Student: Which surface of the target, a nuclear transport factor 2 family protein from Chloroflexota, does this 64-residue minibinder cover?

Target: MDYLQQVNMVEDYLKSLNNFDLDQYLLLFTPDCVVNDPYGSAEFRGENGQRKFFTGMTETWHFFEMRTDSVYPGGNDRLAVRWSVSGTAKNAKTAEFSGISVFQFAGDKISRLDAYWHLGNMLAQIRE

Starting binder: MTFEIPEENKNDPEIVRISRELNALYADPDADPEETRRVAKALLRRAIRRGDPNLFMQVIQAMD

Tutor: It covers the target's helical stretches around K52 to T60 and L119 to I126, strand residues including A42 to F44, and the tail at R127 and E128. The binder's second helix supplies K41, L44, I48, R49 and R50, and its third supplies P53, F56, M57, I60 and Q61. However plausible, all structures and binding effects here are predictions, not measurements.

Student: With that as the working design, what does L44Y/I48L/F56E/I60Y do?

Tutor: It ranks far lower. Originally, binder L44 rests on target E59, I48 on T60 and I126, F56 on L119 and L123, and I60 on F44, K52 and G56. The variant cannot be placed reliably. A charge facing two leucines is a plausible problem, but no mutation is isolated.

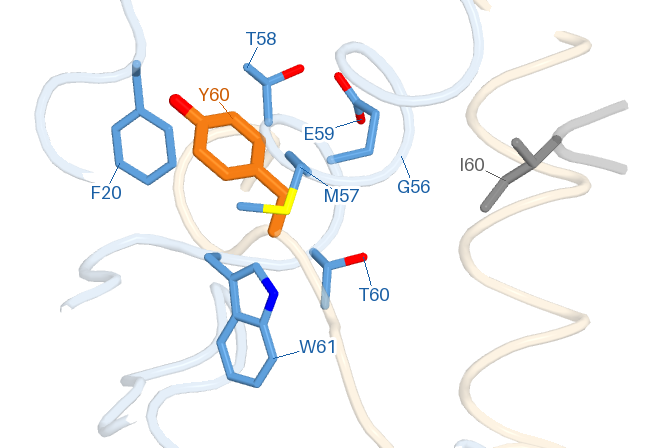
Binder I60Y, with the old side chain gray and the new one orange, is shown with target residues in blue, including G56, E59 and T60. In every panel, a dashed line is a polar contact in that particular model; some don't hold up in repeat predictions, and the text doesn't count them.

Student: What about L44Y/I48V/R50M/M57W?

Tutor: This is predicted to diminish binding sharply. In the working design, binder M57 lies against target A42 and L119, and R50 has a backbone hydrogen bond to target R127. Tyrosine and tryptophan may crowd the interface, though there is no dependable arrangement to inspect.

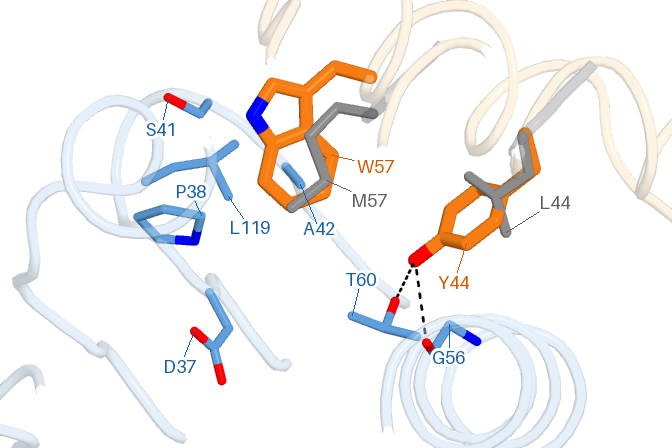
Binder M57W and L44Y appear with target residues including A42, T60 and L119.

Student: How does L44V/R50V/M57F/Q61L fare?

Tutor: It is inferior by the score. Binder V44 and V50 preserve the old contacts, and F57 additionally reaches target P38 and F44. However, L61 lacks glutamine's hydrogen bond to the target's E43 backbone, and binder F56 leaves target L119 and L123. Those losses may outweigh the new packing.

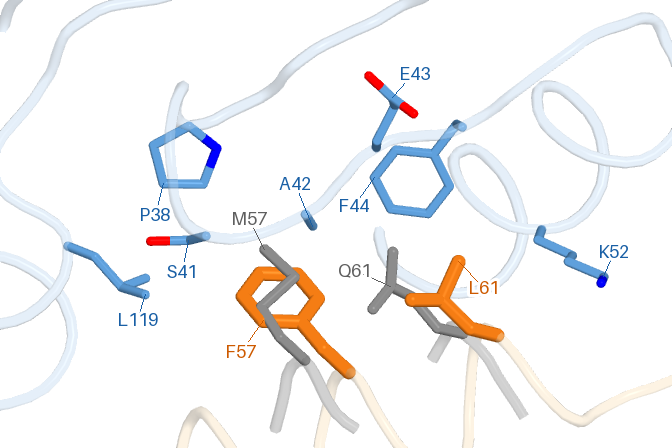
Binder M57F and Q61L are drawn with target P38, A42, E43 and F44.

Student: And K41F/L44Y/Q61R/D64A?

Tutor: That variant is expected to be a much weaker binder. Binder F41 still touches target E59 but cannot form lysine's salt bridge. R61 bonds to the target's S41 backbone, giving up E43 and K52. Binder Y44 gains a hydrogen bond to target T60, while I48 loses its contact there, and A64 only grazes target K52. The lost polar pairings are possible causes.

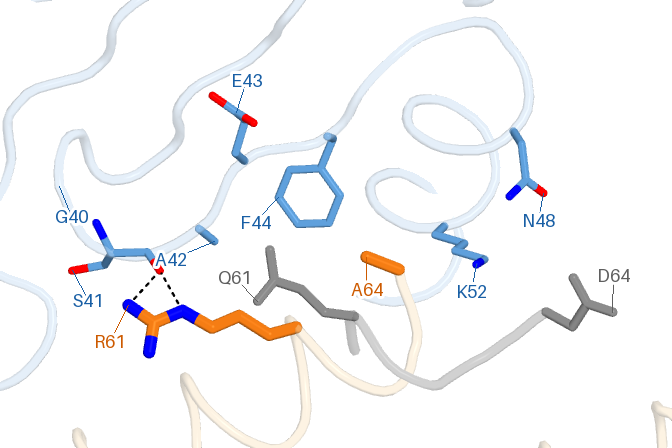
Binder Q61R and D64A are shown with target S41, E43 and K52.

Student: What happens with I48H/R50D/P53F/M57V?

Tutor: The combination is computed to be highly unfavorable. Binder P53 normally nestles against target L119, G120 and L123, where phenylalanine may not fit, and histidine makes position 48 more polar. With no trustworthy model of the complex, these remain guesses.

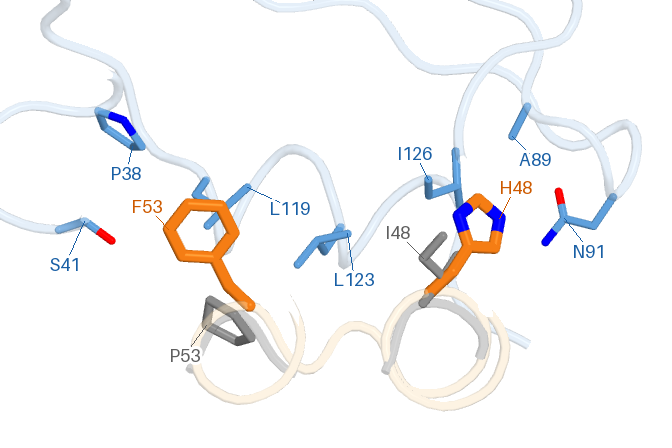
Binder I48H and P53F appear with target L119, L123 and I126.

Student: What does I48D do alone?

Tutor: It ranks far lower, and the binder's placement becomes uncertain. Isoleucine offers a branched hydrocarbon to target T60 and I126. Aspartate probably sacrifices that packing while putting a charge where shedding water is costly.

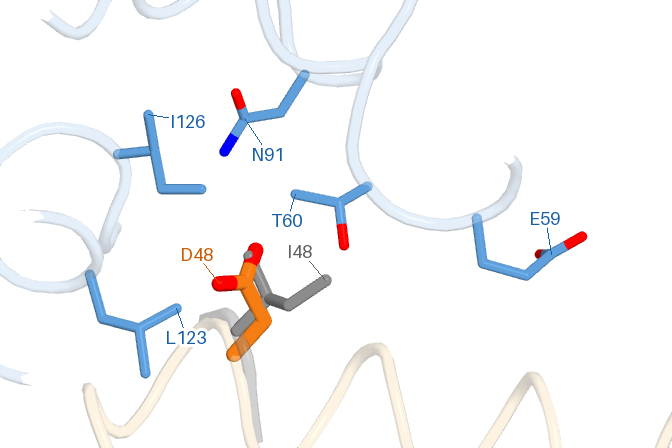
Binder I48D is shown with target E59, T60 and I126.

Student: How about R50S/I60E?

Tutor: The pair is predicted to diminish binding greatly, and no reliable complex emerges. Serine could in principle keep the backbone bond to target R127. I suspect glutamate more, since it replaces a nonpolar group lying against target F44 and G56, but the effects are not separated.

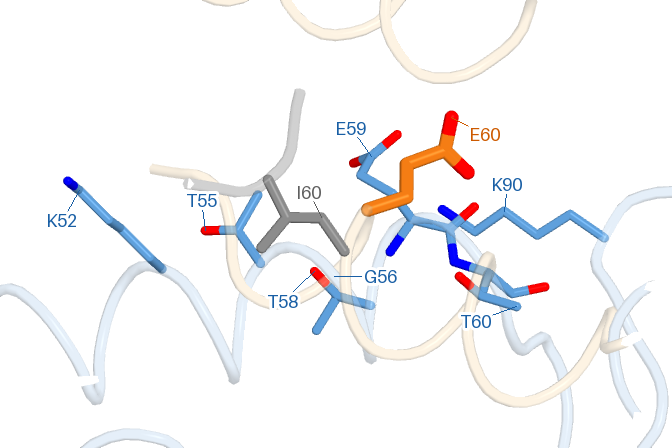
Binder I60E is drawn with target K52, G56 and E59.

Student: Where does I48N/R49Y/P53W/Q61D land?

Tutor: It is far inferior by the score. It alters the binder's packing residues I48 and P53 along with R49, which meets target E128, and Q61, which bonds to target E43. The new contacts are too uncertain to divide the blame.

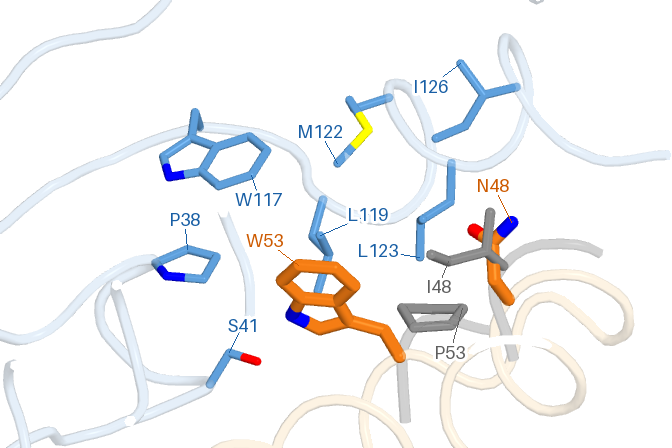
Binder I48N and P53W appear with target L119, M122, L123 and I126.

Student: And K41L/I48Y?

Tutor: A much weaker binder is expected, with no credible docking arrangement. Leucine cannot form the salt bridge to target E59, and tyrosine may be too large for the space by target T60 and I126. The starting sequence remains the working design.

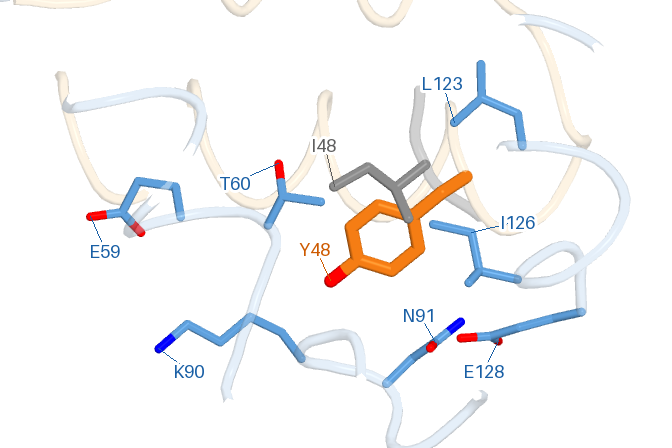
Binder I48Y is shown with target T60, L123 and I126.

Student: What does I18L/F56Y do?

Tutor: It is predicted to boost binding and becomes the working design. Binder Y56 keeps an aromatic ring against target L119 and L123 and adds a hydrogen bond to target T60. Meanwhile binder Q61 picks up target F44, and I60 loses target K52. Position 18, in the binder's first helix, has no persistent target contact before or after, so the new hydroxyl is the likelier explanation, though it is not isolated.

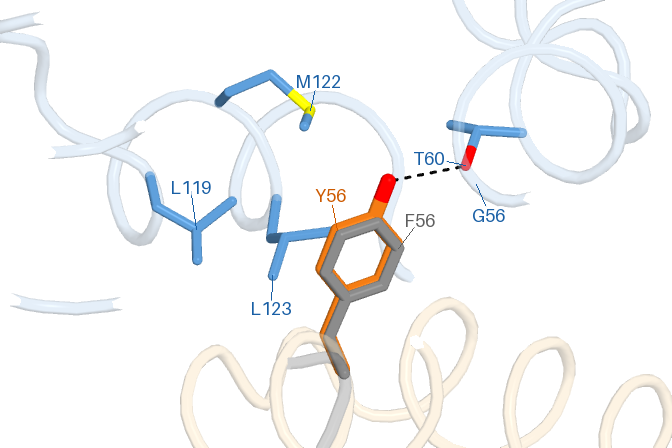
Binder F56Y is drawn with target T60, L119 and L123.

Student: On that background, how does I48A fare?

Tutor: It ranks lower and is dropped. Where isoleucine rests on target T60 and I126, alanine only brushes L123, I126 and R127. Binder R45 gains a salt bridge to target E59, apparently without compensating. Position 48 seems to need bulk as well as nonpolar character.

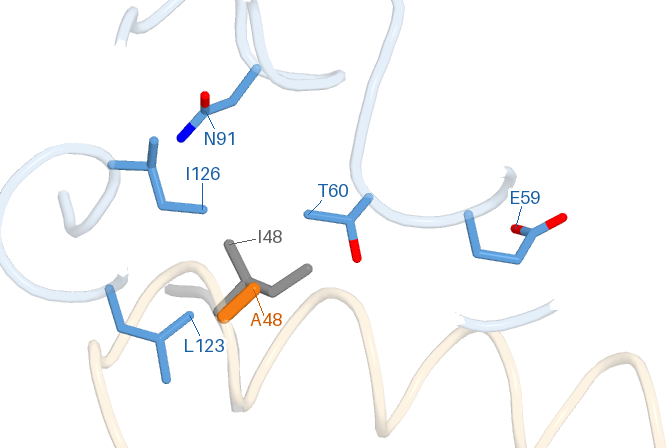
Binder I48A appears with target T60, L123 and I126.

Student: What about Y56L?

Tutor: This mutation is computed to be strongly unfavorable, so tyrosine stays. Leucine retains target L123 but loses L119 and the hydrogen bond to T60. A salt bridge from binder R49 to target E128 also disappears, as does Q61's contact with target F44. Hydrophobicity alone seems insufficient, probably because tyrosine's reach lets it serve both the leucines and the threonine.

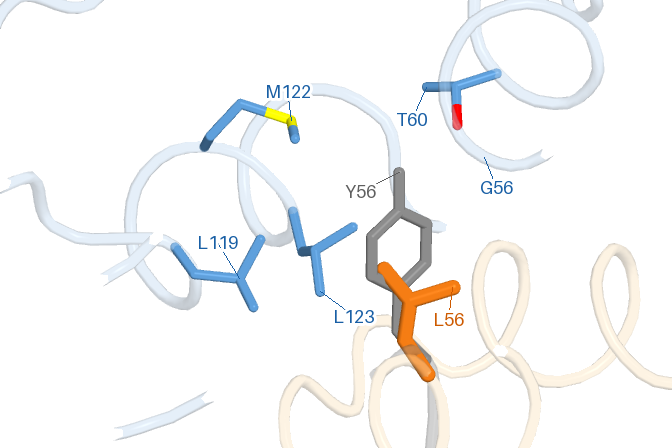
Binder Y56L is shown with target T60, L119 and L123.

Student: How does M1P/S19A/R49K/Q58A compare?

Tutor: It is superior by the score, and all four mutations carry forward. Binder K49 keeps the packing and backbone-to-backbone hydrogen bond with target E128, but not arginine's salt bridge. Binder positions 1, 19 and 58, in the opening loop, first helix and third helix, make no lasting target contact in either form. The contacts do not explain this gain.

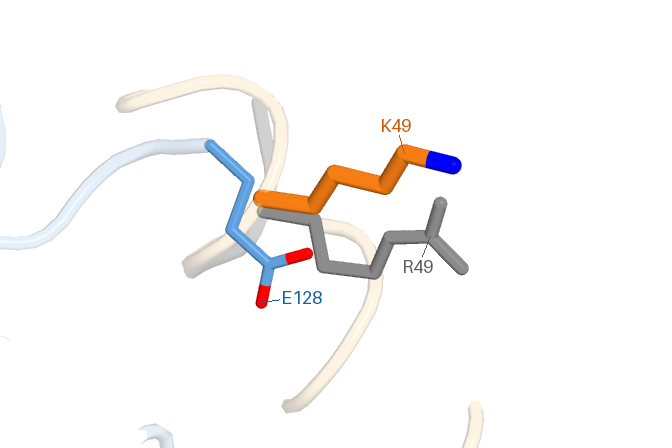
Binder R49K is drawn with target E128.

Student: And A40K?

Tutor: The variant is expected to be a stronger binder and becomes the working design. Neither residue at this second-helix position steadily touches the target. Elsewhere, binder D64 gains a backbone hydrogen bond to target T55, while I48 loses target T60. The benefit may be indirect, and its cause is unclear.

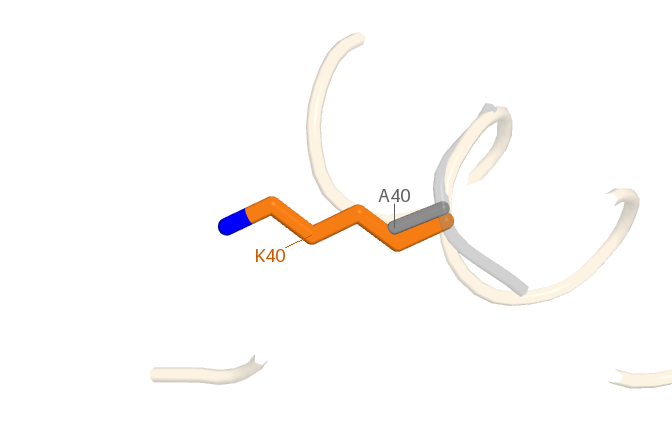
Binder A40K is shown with no target residue close enough to draw.

Student: What happens with G51M/I60Y?

Tutor: It ranks far lower and is not kept. Binder G51, in the loop between the interface helices, skims target L123 and R127, while I60 sits on target F44 and G56. No dependable placement survives. Methionine may strain a turn suited to glycine, or tyrosine may overfill the space, consistent with the earlier variant containing I60Y.

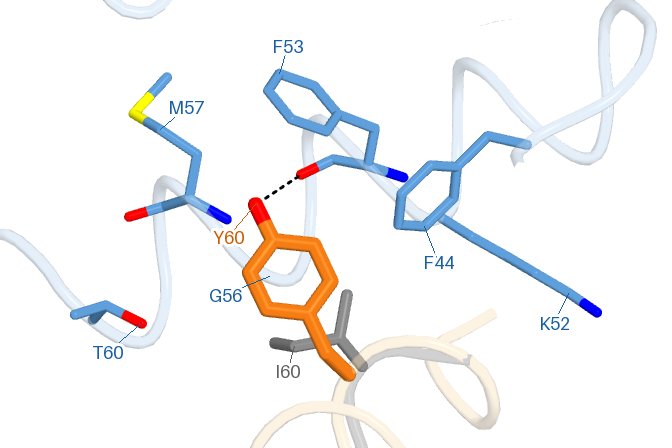
Binder I60Y appears with target F44, K52 and G56.

Student: What does K41R do?

Tutor: It ranks about level, so lysine stays. Arginine keeps the same packing and salt bridge with target E59, which binder M63 now also touches. Either long, positive side chain appears to serve.

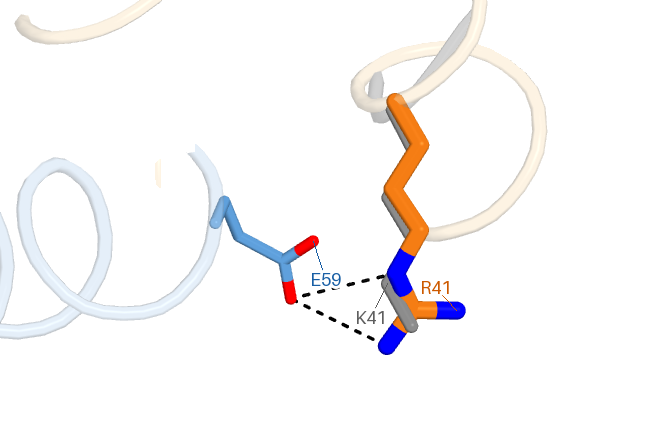
Binder K41R is shown with target E59.

Student: Which design is best overall?

Tutor: The one carrying M1P/I18L/S19A/A40K/R49K/F56Y/Q58A. It ranks far higher than the start, and its interface is predicted with confidence.

Final binder: PTFEIPEENKNDPEIVRLARELNALYADPDADPEETRRVKKALLRRAIKRGDPNLYMAVIQAMD

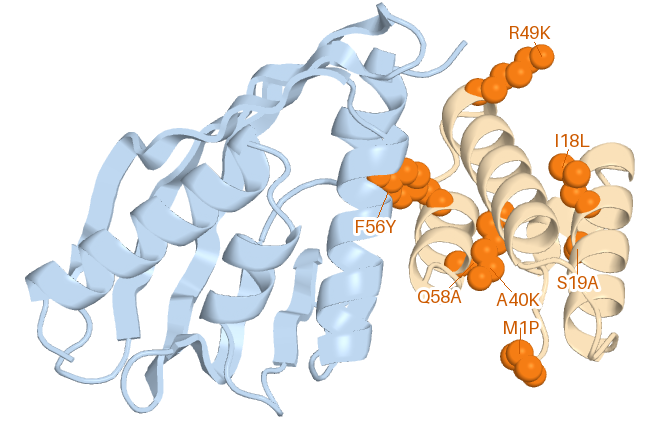
The whole final complex shows the target in pale blue and the binder in pale orange, with side chains that differ from the start as orange spheres.

Student: So what does this target want from a binder?

Tutor: The predictions favor a closely fitted nonpolar center: binder I48 against target I126, P53 against L119, G120 and L123, M57 against A42, and I60 against F44 and G56. At binder position 56 they favor tyrosine, whose ring covers the target's leucines while its hydroxyl reaches T60.

Around that center, they favor lysine or arginine at binder position 41 for target E59, and glutamine at 61 for the target's E43 backbone. Binder positions 49 and 50 hold the target's tail through backbone hydrogen bonds, and lysine at 40 is preferred for reasons the contacts leave open.

They argue against alanine or aspartate at binder position 48 and leucine at 56. Charged or bulkier residues at 60, large rings at 53 and loss of the positive charge at 41 also look worth avoiding, though that evidence comes only from combined mutations.